# Tuning a minibinder, side chain by side chain

The target is a bacterial gamma-butyrobetaine hydroxylase-like N-terminal domain-containing protein.

Target sequence: MEKHIPVEINHVKAQRLVRITWDDGHVGDYPLEHLRGYCPCALCQGHDAALGTKFISVPGVGLQTIAPVGNYAVEFHWQDGHSTGIYSYDYLRSLCPCAACVSEQESE

Starting binder sequence: GVSVRGQKIKGTYFIHFFAGDNMFIILAKKNQKPMVIRRMRELLSEKDFKEMLLKFEKVWNELQ

The predicted pose of the binder on its target:
């Protein structure tokens, strides 16, 4: 798999999603509940759980801001006060819910 | 109003644009000054978009 880096990250508030444009031209629309639900932090996933294996439903969650973590990740600051998840760009790419990305993940 | 903030982290520039309820982040490398984002034009008034462009130029130049 090629390693990809975002060039734009947009909070499209009216559509309740984060739109990531990647350096290969791919565009992924991530619903806020999708991102919050797959928060990779220890509190959300448990200390021993593999990343992205536990989904937590937080309906109607709002996003406060997005902050960089190094040059490899971002953290989402949620309006419920949660901000402890560090979403690497690799993780975000693996979470992309578009049909092409979902199809690729199911084939592996 | 419009707010633009920038930071450089390990060779990557992160430029944050805030206009009302809208938030945009652009990631750029040293030799790749970001083009003005056309999609922001659709989300902002003409006045806010022009203010954003001016603030972006200032921030980008300060980070160099």
């Amino acid at each position: 798999m090629e390693k990809h880096i975002p060039v734009e990250i947009n909070h499209v508030k009216a559509q309740r999603l984060v739109r990531i444009t990647w350096d290969d031209g791919h565009v992924g629309d991530y619903p806020l509940e999708h991102l919050r639900g797959y928060c990779p932090c220890a509190l959300c996933q448990g200390h021993d759980a593999a990343l992205g294996t536990k989904f937590i439903s937080v309906p109607g969650v709002g996003l406060q801001t997005i902050a960089p973590v190094g040059n490899y990740a971002v953290e989402f600051h949620w309006q419920d006060g949660h901000s402890t998840g560090i979403y690497s760009y690799d993780y975000l790419r693996s979470l992309c819910p578009c049909a092409a990305c979902v199809s690729e993940q199911e084939s592996e | 109003g419009v707010s633009v903030r920038g930071q450089k982290i390990k060779g990557t520039y992160f430029i944050h644009f805030f206009a009302g309820d809208n938030m945009f982040i652009i990631l750029a490398k040293k030799n790749q000054k970001p083009m003005v984002i056309r999609r922001m034009r659709e989300l902002l008034s003409e006045k806010d978009f022009k203010e954003m462009l001016l603030k972006f130029e200032k921030v980008w130049n300060e980070l160099q």

Every structure here is a computer model, and every effect on binding is predicted from those models rather than measured.

## Candidate 1: L27N

What L27N does, basically, is leave predicted binding about where it was. The binder's Leu27, on its third strand, touches target Pro6, Val7, Ile9 and Tyr89, and its backbone hydrogen-bonds to that of Val7. Polar asparagine seems a poorer match for this greasy patch, but the variant cannot be placed reliably, so contacts don't explain the tie. The starting design stays.

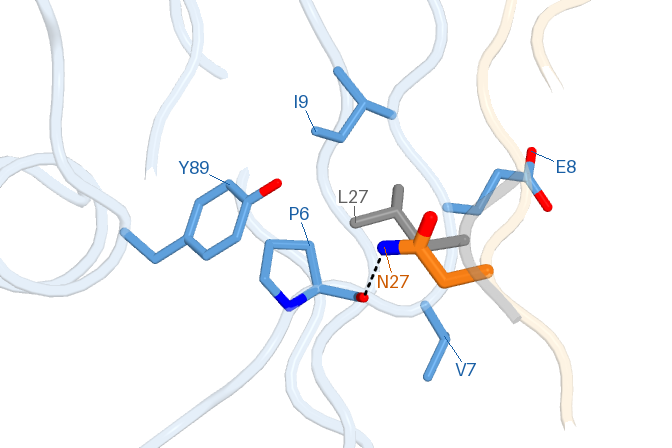
L27N beside target Pro6, Val7, Ile9 and Tyr89, with the old side chain gray, the new one orange and target residues blue. Here and below, any dashes link polar atoms that lie close in one sampled model; the text follows the consensus of the predictions, so the two can differ.

## Candidate 2: I9Y and D21Q

With I9Y and D21Q, predicted affinity holds roughly steady. On the binder's first strand, Ile9 rests against target Pro68 and Gly70, whereas tyrosine meets Gly70 and Asn71. In a binder loop, neutral Gln21 still touches target Lys13 but lacks aspartate's salt bridge. Binder Lys10 also lets go of target Asn71. Neither replacement is kept.

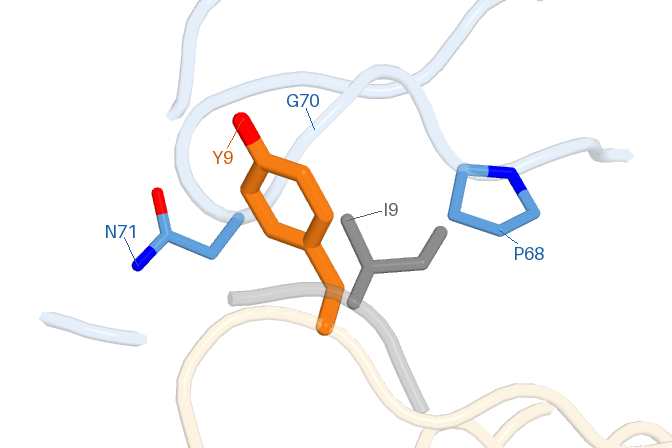
I9Y beside target Pro68, Gly70 and Asn71.

## Candidate 3: H16E and L27P

The binder carrying H16E and L27P roughly matches the best design so far in predicted binding. His16, on its second strand, lies against target Pro68. Proline at 27 has no backbone NH to donate, which usually hampers strand pairing. With no dependable model of the complex, the tie goes unexplained, and both replacements are dropped.

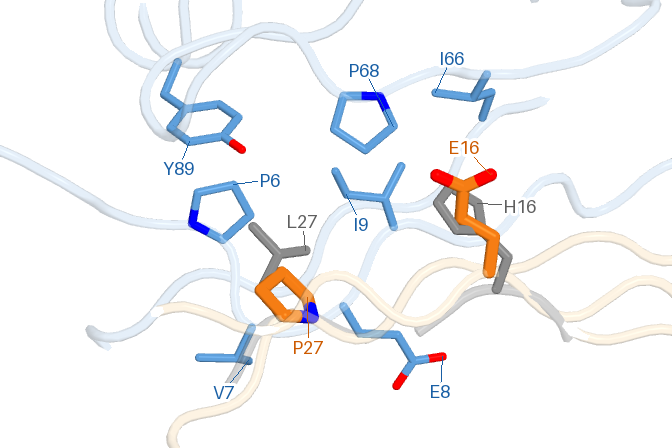
L27P and H16E with target Pro6, Val7, Ile9 and Pro68.

## Candidate 4: F14H and I37N

For the F14H and I37N variant, the modelled interface binds much as before. Phe14, on the binder's second strand, contacts target Pro68 and Asn71, while the smaller, more polar histidine finds no lasting partner. Asn37, in the binder's first helix, grazes target Glu8, where isoleucine had no stable contact. The binder also docks differently, which blurs the comparison. Neither change is kept.

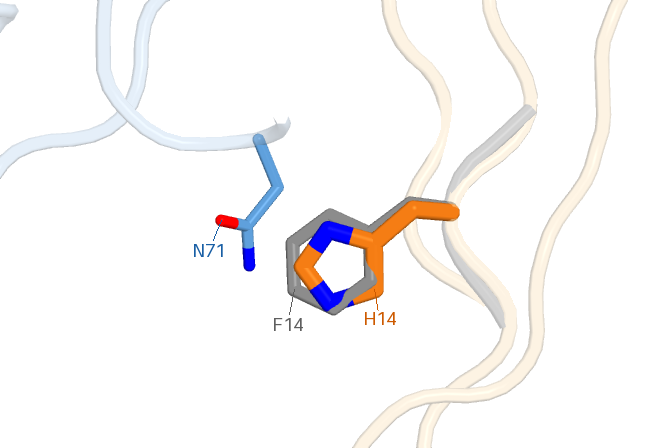
F14H near target Asn71, with the old binder overlaid on the new pose.

## Candidate 5: F14Y and I37V

With F14Y and I37V in place, the binder is predicted to underperform the best design so far. Tyrosine adds a hydroxyl to the ring beside target Pro68 and Asn71, and valine trims a helix residue with no stable hold on the target. Burying that hydroxyl could be costly, but the docking is uncertain and either replacement could be responsible.

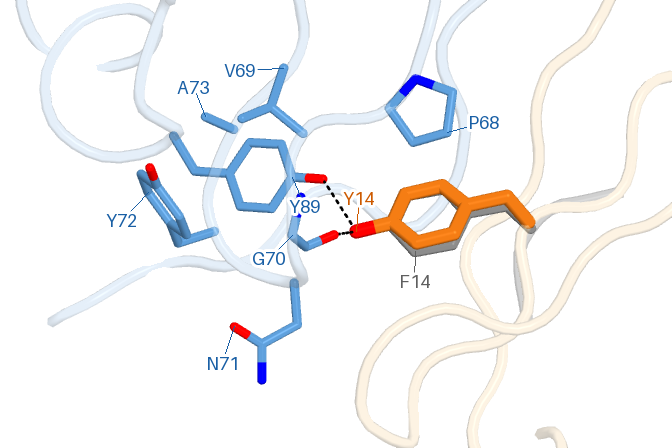
F14Y among target Pro68, Gly70, Asn71 and Tyr89.

## Candidate 6: I25R and R39W

What I25R and R39W do is reduce predicted binding. Ile25, on the binder's third strand, nestles against target Ile9 and Ile66, while Arg39, in its first helix, forms a salt bridge with target Glu8. No reliable pose emerges, but putting a charge between hydrophobic residues and removing the partner of Glu8 are both plausible costs.

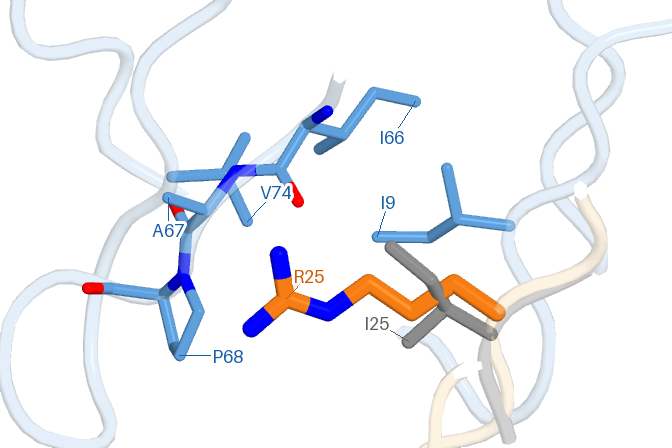
I25R near target Ile9, Ile66 and Val74, with the variant overlaid on the earlier design's pose.

## Candidate 7: Q7L and I25K

With Q7L and I25K, computed affinity falls. Gln7, on the binder's first strand, only brushes target Pro68, while lysine at 25 again brings charge to the position facing target Ile9 and Ile66. The echo of candidate 6 casts suspicion on that charge, though neither candidate isolates it or docks convincingly.

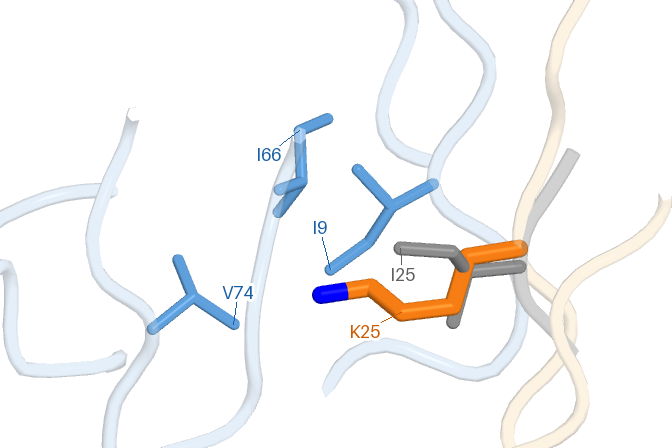
I25K near target Ile9, Ile66 and Val74, with the variant overlaid on the earlier design's pose.

## Candidate 8: F14W and K50R

Carrying F14W and K50R, the binder outperforms the best design so far in predicted binding. Where phenylalanine met target Pro68 and Asn71, tryptophan spreads across Ile66, Ala67, Pro68 and Val74, although binder Leu27 loses target Tyr89. Position 50, in the binder's second helix, has no steady target contact before or after. The larger ring covering hydrophobic surface is the likelier explanation, but it is not tested alone. Both replacements carry forward.

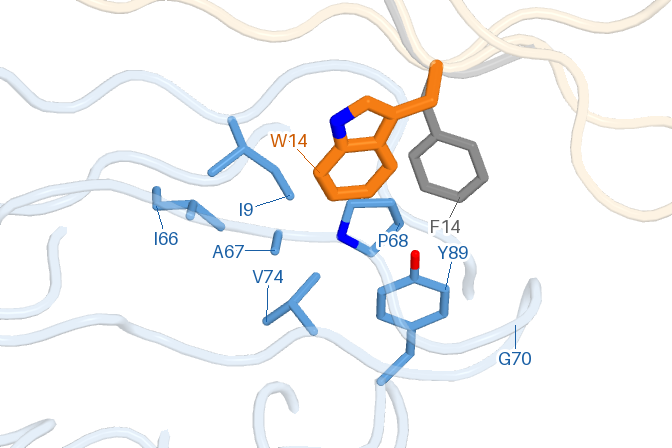
F14W with target Ile66, Ala67, Pro68 and Val74.

## Candidate 9: I25H and R39K

For the I25H and R39K variant, the interface is predicted to bind better. Binder His25 retains isoleucine's contacts with target Ile9 and Ile66 and adds hydrogen bonds to their backbones. Lys39 preserves the salt bridge to target Glu8. Elsewhere, binder Asn22 picks up target Val12 and the Lys13 backbone, while Trp14 loses target Ala67. This result alone cannot divide the credit, and both replacements carry forward.

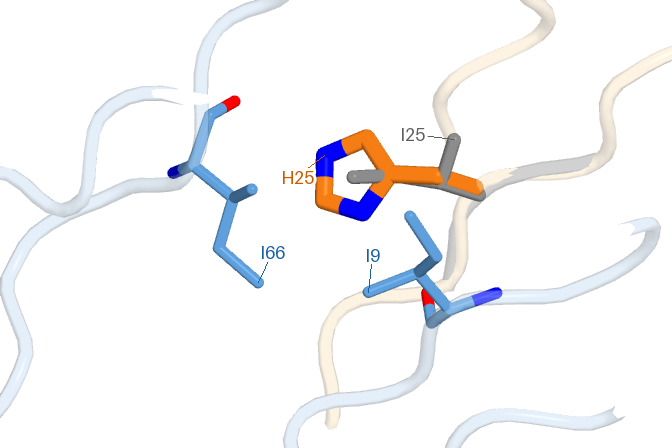
I25H beside target Ile9 and Ile66.

## Candidate 10: Q7F

With Q7F in place, the binder is expected to fall far short of the best design so far. Its Gln7 merely skims target Pro68, and the phenylalanine variant has no trustworthy pose, so contacts leave the drop unexplained. A lightly engaged position is not necessarily free to change.

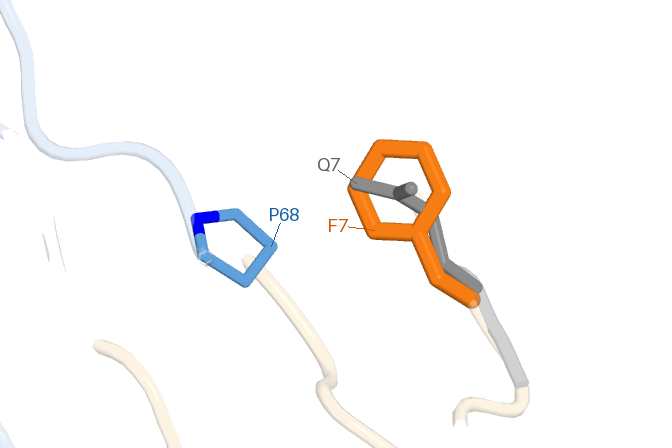
Q7F beside target Pro68.

## Candidate 11: L27I

L27I basically leaves predicted binding as it was. Isoleucine, similar in size and greasiness, reproduces leucine's contacts with target Pro6, Val7 and Ile9, including the backbone pairing. Binder Leu43 gains target Glu8, while binder Asn22 loses its contacts and His25 gives up a hydrogen bond to target Ile9. Leucine stays.

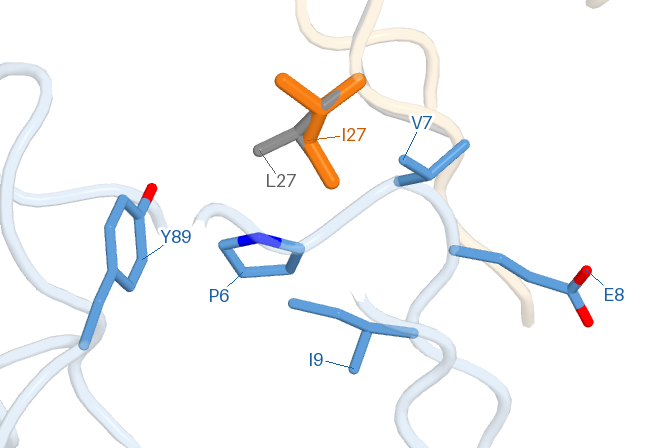
L27I beside target Pro6, Val7 and Ile9.

## Candidate 12: H25I

With H25I, predicted affinity rises sharply. Restoring isoleucine sacrifices histidine's extra hydrogen bonds but keeps the backbone pairing with target Ile9 and the packing against Ile9 and Ile66. Binder Ile9, Trp14 and Leu43 gain target Asn71, Ala67 and Glu8, respectively, while binder Asn22 and Leu27 lose some packing. Those hydrogen bonds probably did not repay the cost of burying a polar ring.

This becomes the best design so far. It differs from candidate 8 only by R39K, which points to lysine as the helpful half of candidate 9.

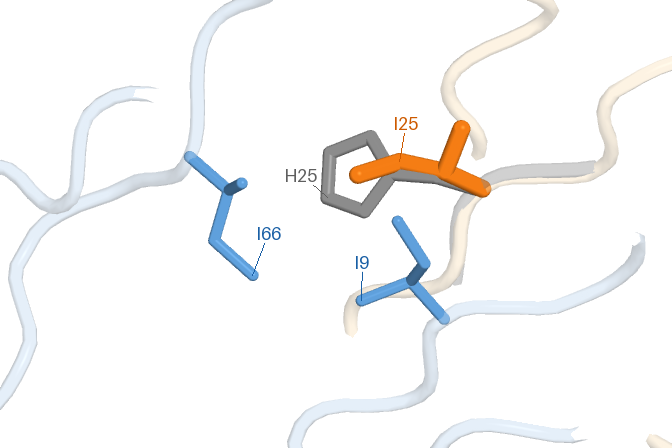
H25I beside target Ile9 and Ile66.

## Candidate 13: L43I

The binder carrying L43I trails the best design so far by a wide margin in predicted binding. Leu43, in its first helix, leans on target Glu8, and isoleucine loses that contact. Binder Ile9 also parts from target Asn71, and Trp14 from target Ile9. Branching nearer the backbone may suit the helix less well and shift how the binder sits.

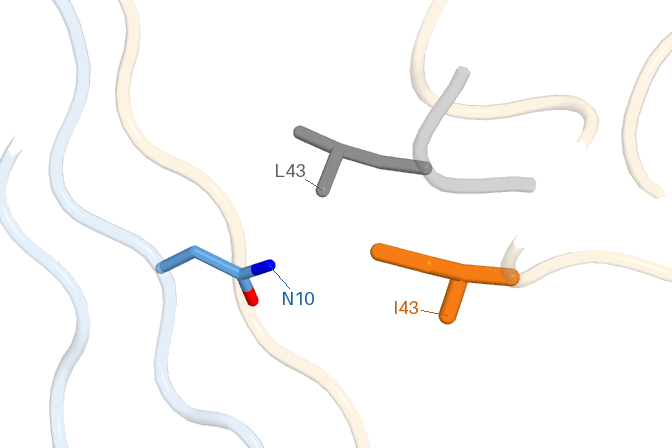
L43I near target Asn10, with the old binder overlaid on the new pose.

## Candidate 14: W14H and L43Y

For the W14H and L43Y variant, modelled binding is far worse. Binder Trp14 covers target Ile9, Ile66, Ala67, Pro68 and Val74, whereas histidine only grazes Ile5 in a different docking arrangement. Tyr43 lacks leucine's contact with target Glu8. Either loss could plausibly unseat the binder.

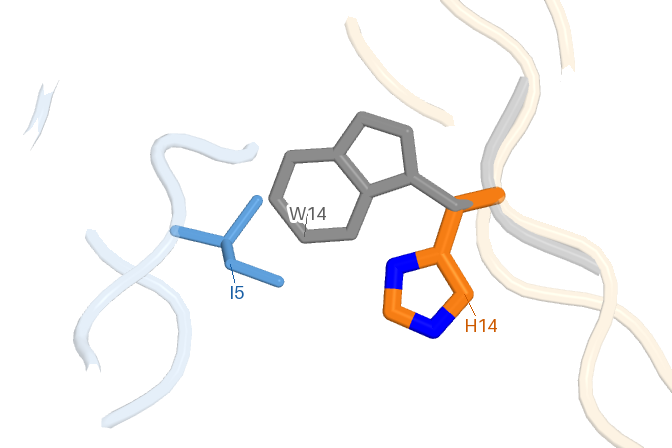
W14H near target Ile5, with the old binder overlaid on the new pose.

## Candidate 15: M23S

With M23S in place, the binder is predicted to roughly match the best design so far. Met23, on its third strand, touches target His11, Leu63, Thr65 and Ile66. Little serine retains only the backbone hydrogen bond to His11, suggesting that strand pairing matters more here than side-chain bulk. Methionine stays.

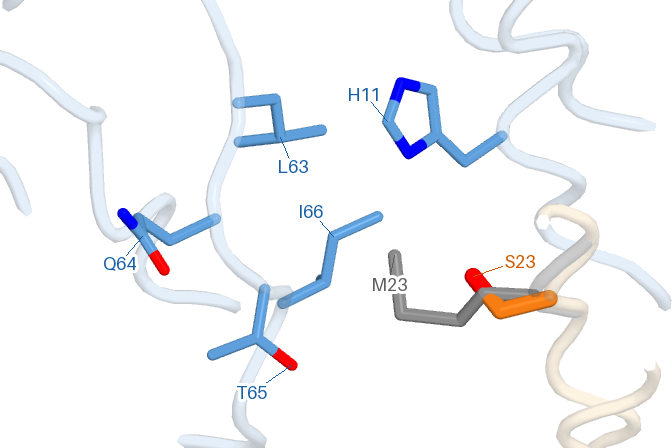
M23S with target His11, Leu63, Thr65 and Ile66.

## Candidate 16: H16E and I26T

What H16E and I26T do is weaken predicted binding. Binder His16 now brushes target Thr65 and Ile66, and glutamate reaches only Ile66. Position 26, on the third strand, skims target Val7 either way. The clearer losses lie elsewhere: binder Met23 stops packing against target His11 and Thr65, and Leu43 leaves target Glu8. The harm may therefore be indirect.

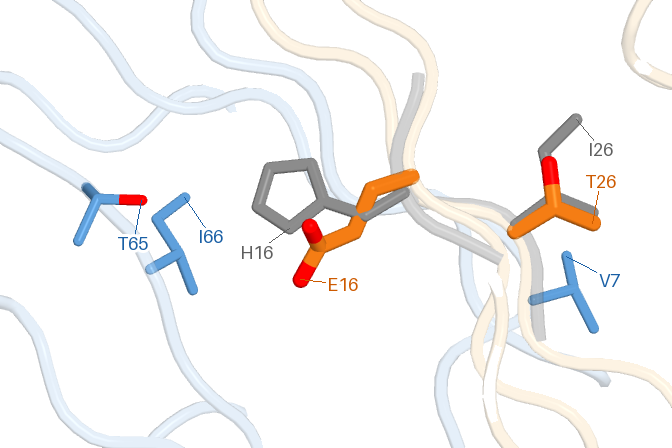
H16E and I26T with target Val7, Thr65 and Ile66.

## Candidate 17: D21E and K39R

With D21E and K39R, computed affinity drops steeply, although both charges are conserved. The binder's longer Glu21 makes fuller contact with target Lys13. Arg39 keeps the salt bridge to target Glu8, but neither it nor binder Leu43 packs against that residue now. This fits the earlier preference for lysine, perhaps a matter of shape, though D21E may contribute.

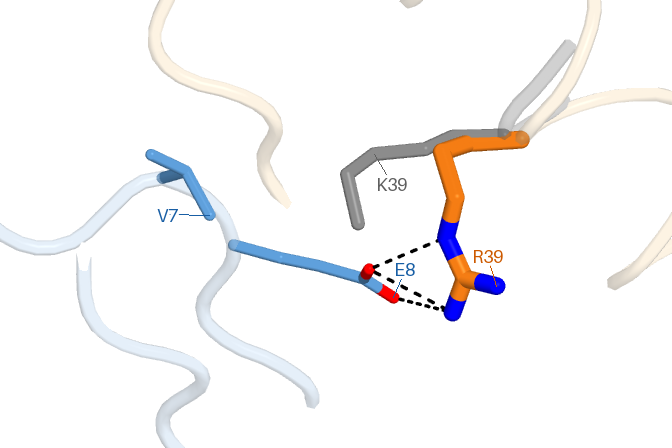
K39R beside target Val7 and Glu8.

## Candidate 18: W14Q and I25F

Carrying W14Q and I25F, the binder falls far behind the best design so far in predicted binding. Gln14 trades tryptophan's broad packing for a hydrogen bond to the backbone of target Gly70. Phe25 holds on to target Ile9 and reaches Pro68 and Val74, but leaves Ile66. Binder Asp21 regains its salt bridge to target Lys13, yet the new contacts apparently cannot replace the lost hydrophobic fit.

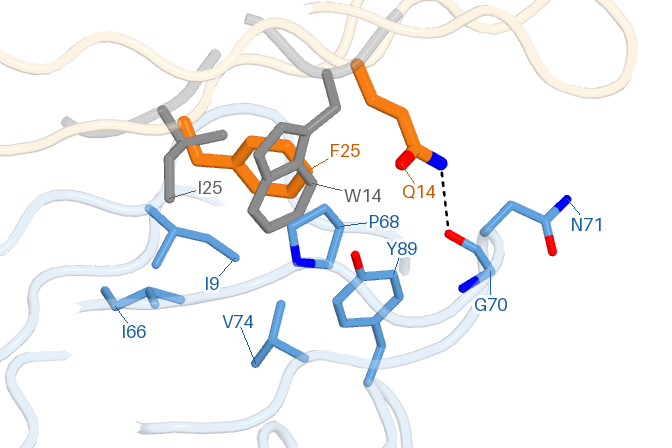
I25F and W14Q with target Ile9, Ile66, Pro68, Gly70 and Val74.

## Candidate 19: F24M

For the F24M variant, the interface is predicted to bind far worse. Phe24, on the binder's third strand, lies against target Asn10, while methionine only brushes Ile9 and Asn10. Binder Leu43 also loses target Glu8, though Leu27 regains packing with target Val7. A flat, rigid ring may support this region in a way a flexible chain cannot.

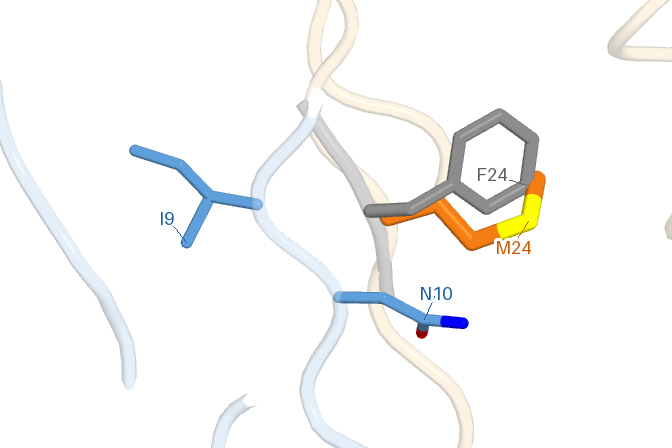
F24M beside target Ile9 and Asn10.

## What this target wants from a binder

The overall best is candidate 12, which carries F14W, R39K and K50R. Its interface is modelled with confidence, and its predicted binding is far better than the starting design's.

Final sequence: GVSVRGQKIKGTYWIHFFAGDNMFIILAKKNQKPMVIRKMRELLSEKDFREMLLKFEKVWNELQ

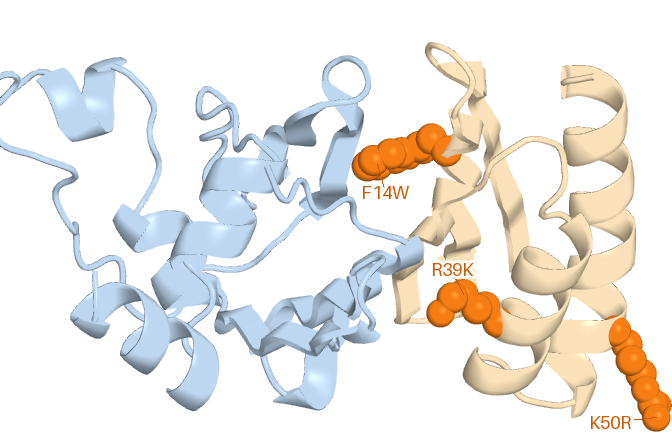
The final complex, with the target pale blue, the binder pale orange and side chains that differ from the start as orange spheres.

The predictions favor a binder strand whose positions 23, 25 and 27 pair backbone to backbone with target His11, Ile9 and Val7. Alongside it, they favor hydrophobic cover: tryptophan at 14 over target Ile9, Ile66, Ala67, Pro68 and Val74, and isoleucine at 25 against Ile9 and Ile66. Target Asn10 is best served by phenylalanine at 24, and target Glu8 by lysine at 39 with leucine at 43. The side chains at binder positions 23 and 27 appear more forgiving.

The predictions argue against charged or polar residues at 25, smaller polar replacements for Trp14, and phenylalanine at 7, although much of the evidence at 14 and 25 comes from paired replacements. They also warn against assuming that similar side chains are interchangeable: L43I and F24M each carry a large predicted cost.